A phenylalanine on a loop, two residues along from an arginine, is the most distinctive feature of this site on a DUF7736 domain-containing protein from Lactococcus lactis. The binder is an antibody Fv. All structures and binding changes here come from computer prediction, not measurement.

Target: MTKIANNKLITKRDLAILTAYTGYMFGEFLDFHEYSEELLGHRIFTNEYKNIELTKKLHKCSKQDFLELHEKLIQEAEK

Starting binder: VH: QVQLVQSGAEVKKPGASVKVSCKASGYTFTSLLISWVRQAPGQGLEWMGWIDPSNGNTNYAQKLQGRVTMTTDTSTSTAYMELRSLRSDDTAVYYCAREDKETRTAFALWGRGTLVTVSS VL: DIQMTQSPSSVSASVGDRVTITCRASQGIISELAWYQQKPGKAPKLLIYAASRLQSGVPSRFSGSGSGTDFTLTISSLQPEDFATYYCQQYYTSTFTFGGGTKVEIK

A model of the two together, with the target as the first chain:
Amino acid sequence: MTKIANNKLITKRDLAILTAYTGYMFGEFLDFHEYSEELLGHRIFTNEYKNIELTKKLHKCSKQDFLELHEKLIQEAEK
Amino acid sequence: QVQLVQSGAEVKKPGASVKVSCKASGYTFTSLLISWVRQAPGQGLEWMGWIDPSNGNTNYAQKLQGRVTMTTDTSTSTAYMELRSLRSDDTAVYYCAREDKETRTAFALWGRGTLVTVSS
Amino acid sequence: DIQMTQSPSSVSASVGDRVTITCRASQGIISELAWYQQKPGKAPKLLIYAASRLQSGVPSRFSGSGSGTDFTLTISSLQPEDFATYYCQQYYTSTFTFGGGTKVEIK
Repeated sequence: MTKIANNKLITKRDLAILTAYTGYMFGEFLDFHEYSEELLGHRIFTNEYKNIELTKKLHKCSKQDFLELHEKLIQEAEK
Repeated sequence: QVQLVQSGAEVKKPGASVKVSCKASGYTFTSLLISWVRQAPGQGLEWMGWIDPSNGNTNYAQKLQGRVTMTTDTSTSTAYMELRSLRSDDTAVYYCAREDKETRTAFALWGRGTLVTVSS
Repeated sequence: DIQMTQSPSSVSASVGDRVTITCRASQGIISELAWYQQKPGKAPKLLIYAASRLQSGVPSRFSGSGSGTDFTLTISSLQPEDFATYYCQQYYTSTFTFGGGTKVEIK
């Protein structure tokens, strides 16, 4: 588990992207919940996060955001 | 300023239908679910269903499946609940209620209620 | 659907009393539970959300506790304006459900 040490670079949304892509909680549930609803375009109820099909969809749909975040973090680390 | 304004009381005969309106103001209508909750005289609260104004998706209480239709008109920021094949035990006050925006909790905002009386 | 069971169905109490109302879910709902107060002829008013968080404008004598299946609403010192019926409600699933209500009567 790599720490996210540069906190002025990491937003609540960035942590939500990491959570949606990896399935591990990186921040607050409400931020992840908000991102997930934005990403999928509909209301999500808390019990749905137990459903593997939702988890798979969150992983798939967040991939582009995750790749952009990863590139952002690499660029900042090389400064 | 944020409010839900419901249509007026109605008297219906058994077998008829009723359509209650709920006009929202003071917030982005499409951003939050609208639920309908009814309360028969002297009884508790009964959740009837919700509608998502952003996409028209609905979910109805199991005992009302087939008799209820919830719709919205986004151009007027109004939600509607239609209950068909009315019977005397449908006599109740019908509320619309909205979920809380920031916490996605249950119902922070309620209409005043619409009395629907079903009698022969 | 998740059934919500409230007890007691009614309670008679004096001003100043501590009143405790319970709510039990038929399956675990984590802390996705709200409490409402309803006075005769009025719409319900949200008191507590997320099992224990006080809604803005609600007096601090109201508190909520519990998680999982067992939840409690407490009024620490009952006031005359607290005469009302109280409802719990789960929002964990897409089919919201209310408890049967608890009527609090002032002696």

Binder residues carry H: or L: for the heavy or light chain and are numbered sequentially, not by an antibody scheme. Target residues, like that F45 and R43, have no prefix. Each trial mutates the template, the best design so far.

## Trial 1: Two charges and a serine

E to W at H:99 and R to H at H:104 change CDR-H3 residues salt-bridged to R43 and E37, respectively. S to L at L:94 changes a CDR-L3 contact with F45. Is this likely to hurt binding?

Yes, badly, and no reliable complex is predicted. Lost charge pairs or crowding could be responsible.

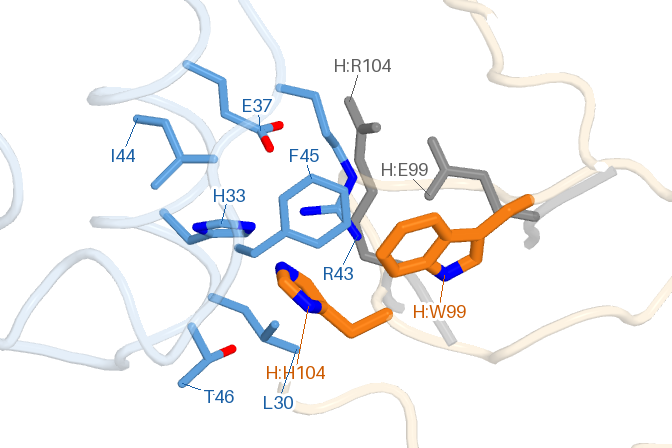
H:E99W and H:R104H overlaid on the template's pose near E37 and R43, with old side chains gray, new ones orange and target residues blue. Only one of the repeated predictions is pictured each time, with dashes for its possible hydrogen bonds; the text counts only contacts that most of the models share.

## Trial 2: Smaller side chains

E to D at H:99, E to D at L:32 in CDR-L1, and S to A at L:94 trim the partners of R43, T46 and F45, respectively. What is this likely to do to binding?

Likely enhance it, and this becomes the template. The salt bridge to R43, hydrogen bond to T46 and contact with F45 all survive. H:R104 gives up E37 to lie against F29 and L30 and hydrogen-bond to T46. Shorter side chains may allow a closer fit, though no single mutation can be credited.

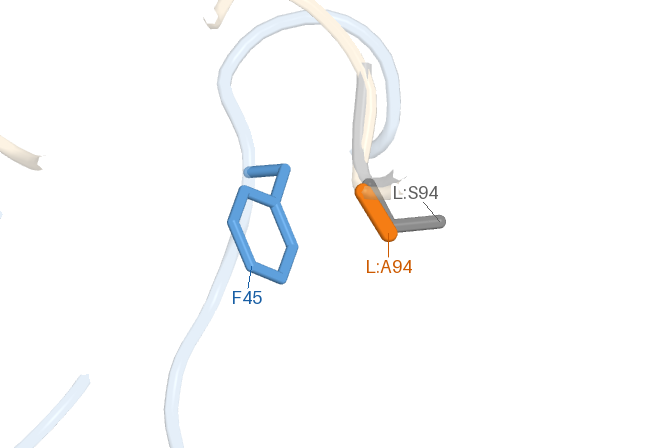
L:S94A beside F45.

## Trial 3: Three hydrophobic replacements

R to L at H:104 alters the partner of F29, L30 and T46. R to I at L:53 changes a CDR-L2 residue grazing L30, and T to W at L:93 one resting on N47. What happens to binding?

It probably deteriorates sharply, with no dependable structure. One possible cause is that leucine cannot supply arginine's hydrogen bond.

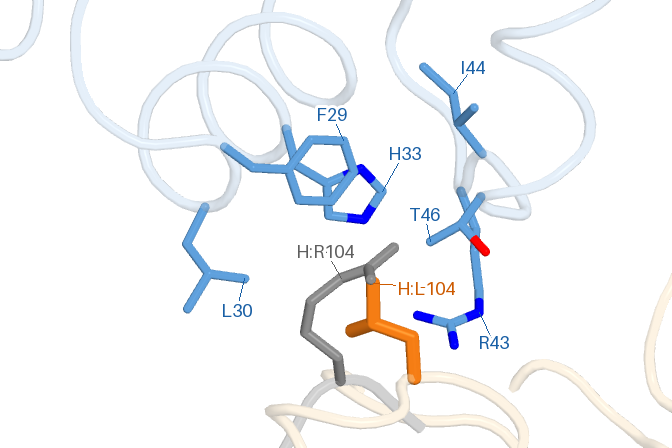
H:R104L near F29, L30 and T46.

## Trial 4: Along CDR-L3

Y to S at L:92 replaces a residue that lies against T46 and N47 and bonds to their backbone. It comes with T to S at L:93, by N47, and A to W at L:94, by F45. How would you describe the impact?

Strongly negative, most likely, and the binder's placement is uncertain. The serines may cover too little, or the tryptophan crowd F45.

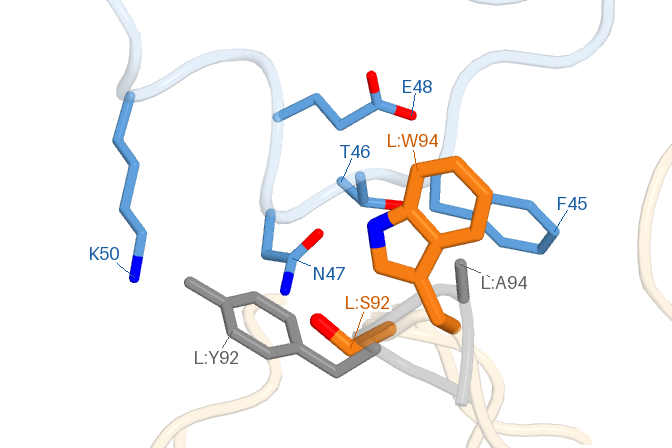
L:Y92S and L:A94W near F45, T46 and N47.

## Trial 5: A lysine in CDR-H1

L to K at H:33 changes a side chain now leaning on R43. Is that likely to weaken the interaction?

Yes, it likely weakens it greatly. The lysine only brushes R43, plausibly because their positive charges repel, and H:R104 loses F29.

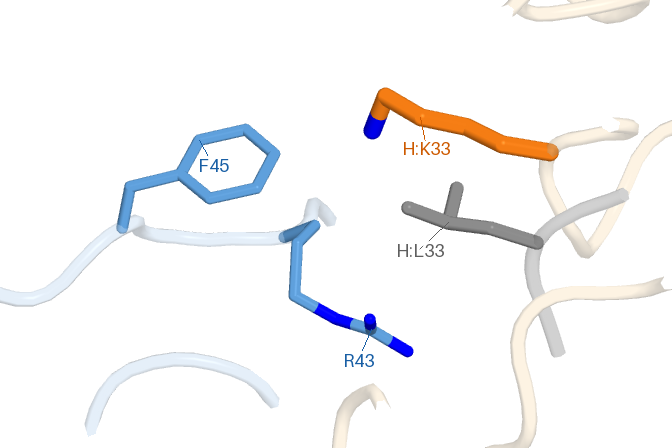
H:L33K beside R43 and F45.

## Trial 6: Across three loops

D to R at H:52 reverses a CDR-H2 charge at the fringe of R43. R to M at H:104 and Y to L at L:92 change two partners of T46. What should this do to binding?

Likely diminish it severely. No trustworthy arrangement emerges, so repulsion from R43 and a lost hydrogen bond to T46 are only candidate explanations.

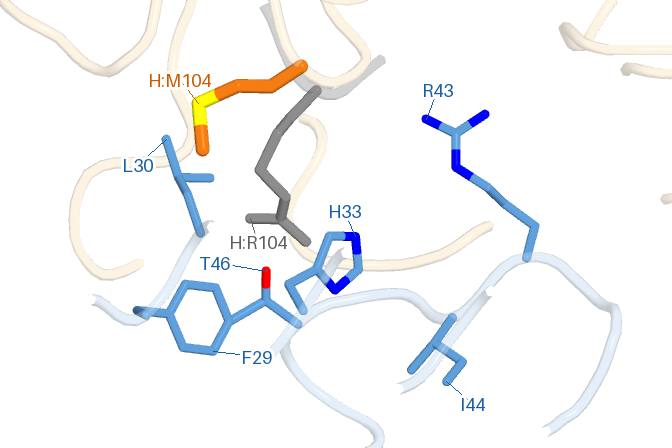
H:R104M overlaid on the template's pose near F29, L30 and T46.

## Trial 7: Moving tryptophans

W to V at H:50 and A to W at L:94 change two neighbours of F45, while T to W at H:105 changes one of R43. What happens to binding?

It probably falls steeply. H:W105 reaches R43, I44 and F45, and L:W94 touches F45, but H:V50 has no lasting contact and L:Y92 loses its backbone bond to T46. The new rings may disturb more than they add.

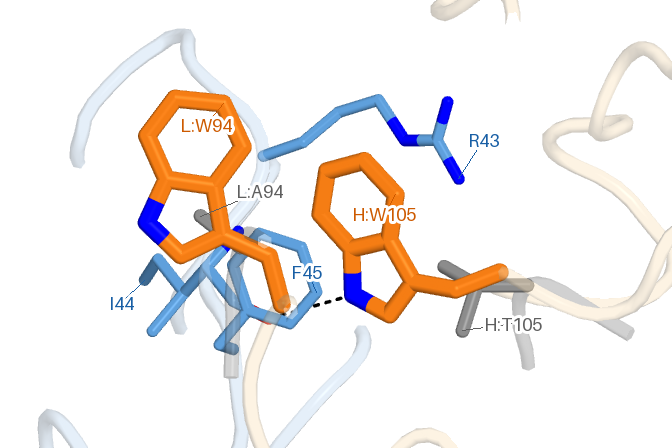
H:T105W and L:A94W around R43, I44 and F45.

## Trial 8: Two leucines and a tyrosine

R to L at H:104, by F29, L30 and T46, joins I to Y at L:30, which skims T46, and A to L at L:94, by F45. What is the impact?

Very negative, most likely, without a credible docked structure. Again, a missing hydrogen bond or extra bulk might be the cause.

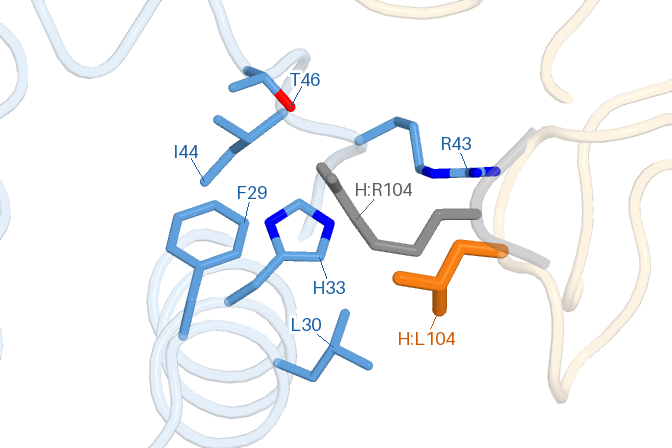
H:R104L overlaid on the template's pose near F29, L30 and T46.

## Trial 9: The light chain's edge

R to M at L:53 changes a faint contact with L30. Y to D at L:92 and T to S at L:93 shrink the residues covering T46 and N47. Is this likely to hurt?

Yes, heavily, and the predicted complex is unreliable. Losing the ring is a plausible cause, though it is not isolated here.

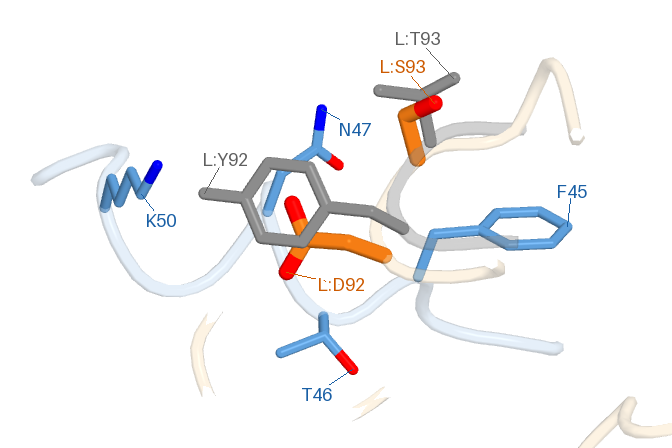
L:Y92D and L:T93S near T46, N47 and K50.

## Trial 10: Alanine at L:92

Y to A at L:92 alone removes the ring from T46 and N47. What is it likely to do to binding?

Likely reduce it greatly. The backbone hydrogen bonds remain but the packing goes, suggesting that the side chain matters in its own right.

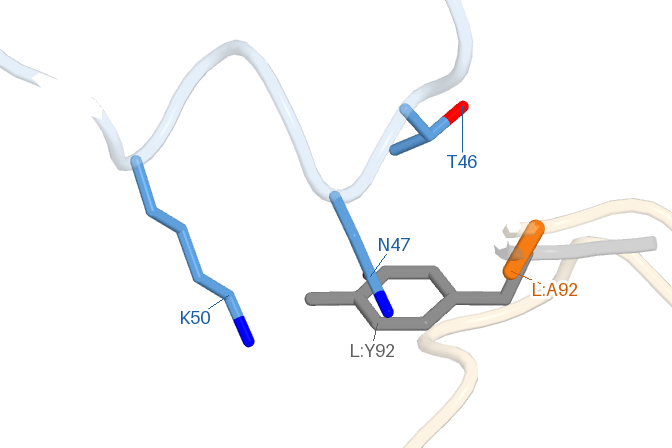
L:Y92A beside T46, N47 and K50.

## Trial 11: A ring at H:33

L to F at H:33 puts an aromatic where leucine meets R43. What happens to binding?

It probably stays level, so the template is unchanged. Phenylalanine touches both R43 and F45, perhaps offsetting H:R104's lost contact with F29.

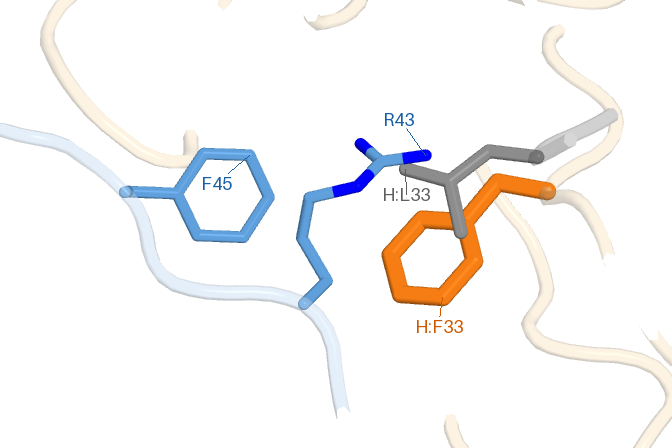
H:L33F beside R43 and F45.

## Trial 12: Leucine at L:92

Y to L at L:92 sets a branched side chain against T46 and N47. How would you describe the effect?

Strongly negative, most likely. Leucine still touches both, but the backbone bond to N47 disappears and H:R104 loses F29. Hydrophobic contact alone seems insufficient.

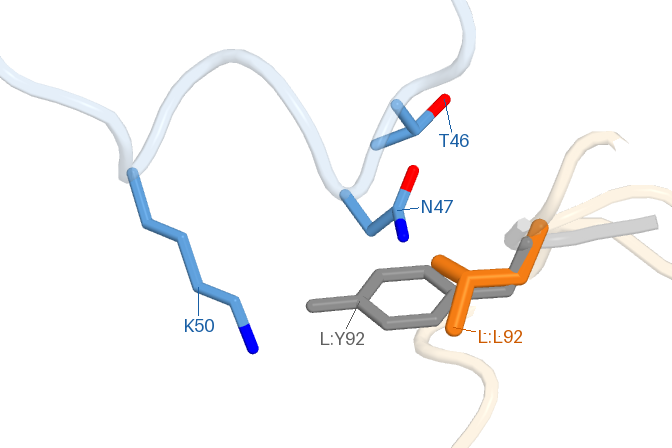
L:Y92L beside T46, N47 and K50.

## Trial 13: Tyrosine in CDR-L1

D to Y at L:32 replaces a hydrogen-bond partner of T46. Is it likely to harm binding?

Yes, severely, and the prediction finds no convincing fit. The ring may be too large where a short acid reaches the threonine.

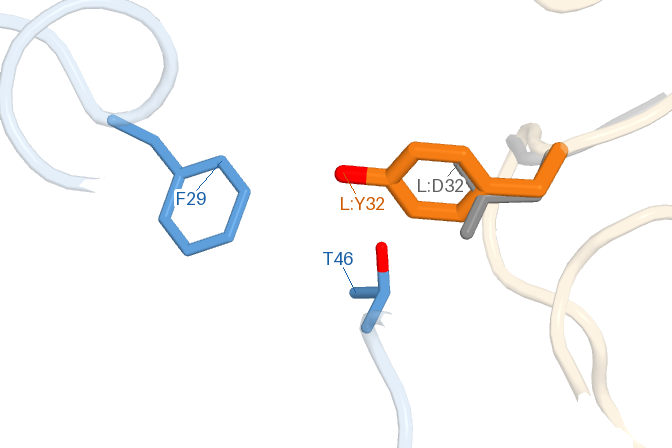
L:D32Y near F29 and T46.

## Trial 14: Rearranging aromatics

L to Y at H:33 changes a contact with R43, Y to Q at L:92 those with T46 and N47, and F to M at L:96 one with F45. What is this likely to do?

Likely cut binding sharply. H:Y33 and L:M96 both touch F45, but L:Q92 stops packing against T46, and H:R104 loses F29 and its hydrogen bond to T46. A looser hold on the threonine may explain it.

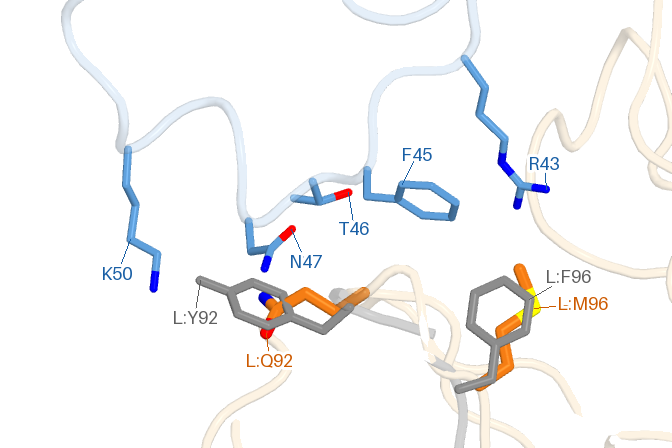
L:Y92Q and L:F96M near F45, T46 and N47.

## Trial 15: Around the rim

S to R at H:54 changes a residue without stable contact. T to A at H:105 trims one against R43, and R to S at L:53 one grazing L30. What happens to binding?

It probably improves, and all three enter the template. H:R54 brushes G41, H42 and R43, H:A105 skims R43 and F45, and L:S53 sits clear. These faint contacts do not explain the gain.

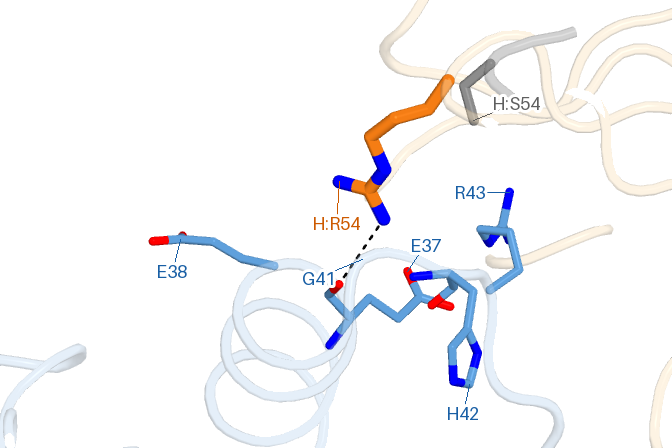
H:S54R near G41, H42 and R43.

## Trial 16: Three light-chain positions

D to Y at L:32 changes the hydrogen-bond partner of T46. Y to R at L:91 and F to L at L:96 replace rings that touch F45, faintly and firmly respectively. What is the impact?

Very negative, most likely, with no dependable complex. The L:32 mutation could suffice, judging by trial 13.

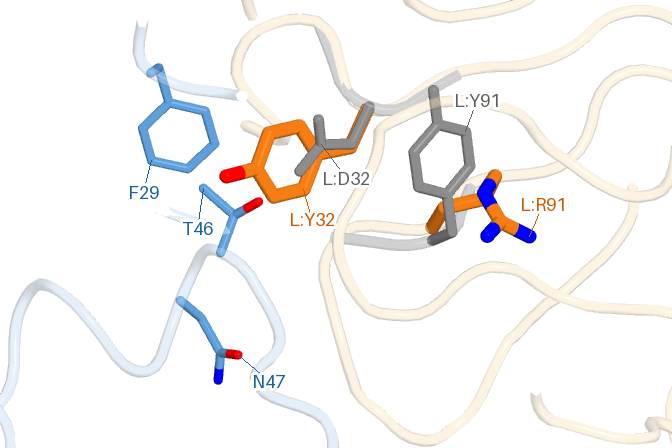
L:D32Y and L:Y91R overlaid on the template's pose near F29, T46 and N47.

## Trial 17: Glutamine at L:92

Y to Q at L:92 replaces the ring on T46 and N47, which in this template also hydrogen-bonds to K50. Is that likely to hurt?

Yes, it likely hurts a great deal. The backbone bonds persist and H:R104 regains E37, but the N47 packing and K50 bond vanish. Glutamine apparently cannot match tyrosine's breadth and reach.

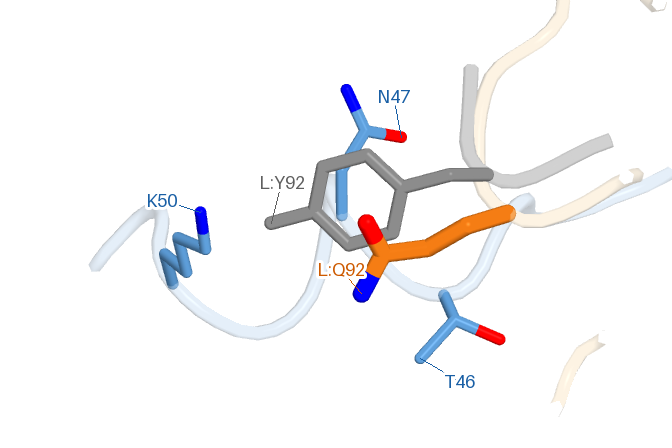
L:Y92Q beside T46, N47 and K50.

## Trial 18: Glycine in CDR-H3

D to G at H:100 changes a residue with no persistent target contact. What is it likely to do to binding?

Likely enhance it, and the mutation is kept. Glycine makes no lasting contact either, so any benefit is presumably indirect, perhaps through loop flexibility or the removed charge.

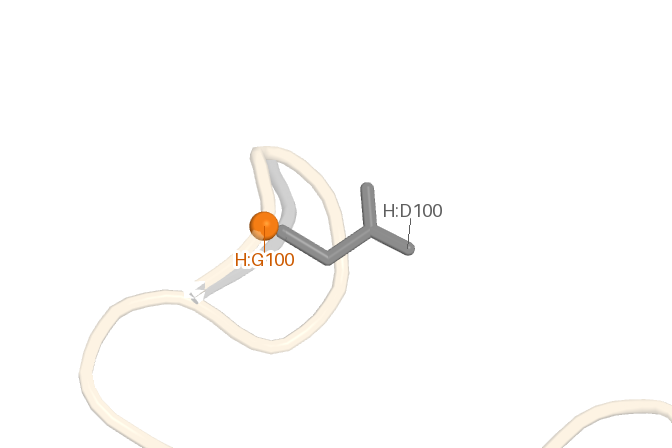
H:D100G, with no target residue close enough to draw.

## What the target wants

The best design combines the mutations of trials 2, 15 and 18. Its interface is confidently modelled, and it is predicted to bind far better than the start.

Final binder: VH: QVQLVQSGAEVKKPGASVKVSCKASGYTFTSLLISWVRQAPGQGLEWMGWIDPRNGNTNYAQKLQGRVTMTTDTSTSTAYMELRSLRSDDTAVYYCARDGKETRAAFALWGRGTLVTVSS VL: DIQMTQSPSSVSASVGDRVTITCRASQGIISDLAWYQQKPGKAPKLLIYAASSLQSGVPSRFSGSGSGTDFTLTISSLQPEDFATYYCQQYYTATFTFGGGTKVEIK

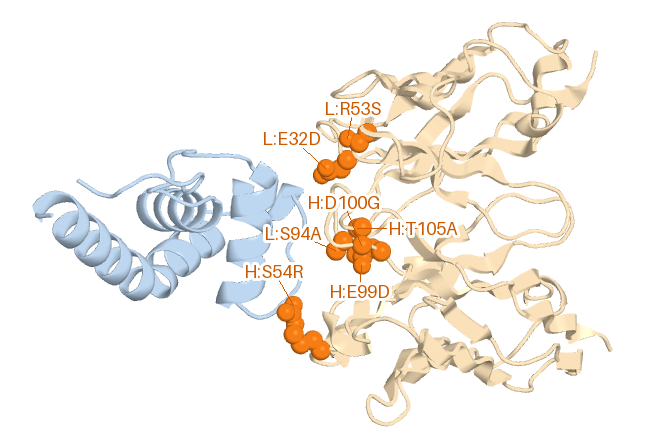
The final complex, target pale blue and binder pale orange, with side chains that differ from the start as orange spheres.

The predictions favor a nonpolar pocket for F45, built from H:L33, H:W50, L:A94 and L:F96, and a short acid at H:99 to pair with R43. They favor aspartate at L:32 and arginine at H:104 for hydrogen bonds to T46, though that arginine is never changed alone. The clearest preference is tyrosine at L:92, covering T46 and N47 and reaching K50. Glycine suits H:100.

The predictions disfavor alanine, leucine or glutamine at L:92, tyrosine at L:32, and lysine at H:33, where phenylalanine is tolerated. Bulk at L:94 also looks risky, although it only appears alongside other mutations.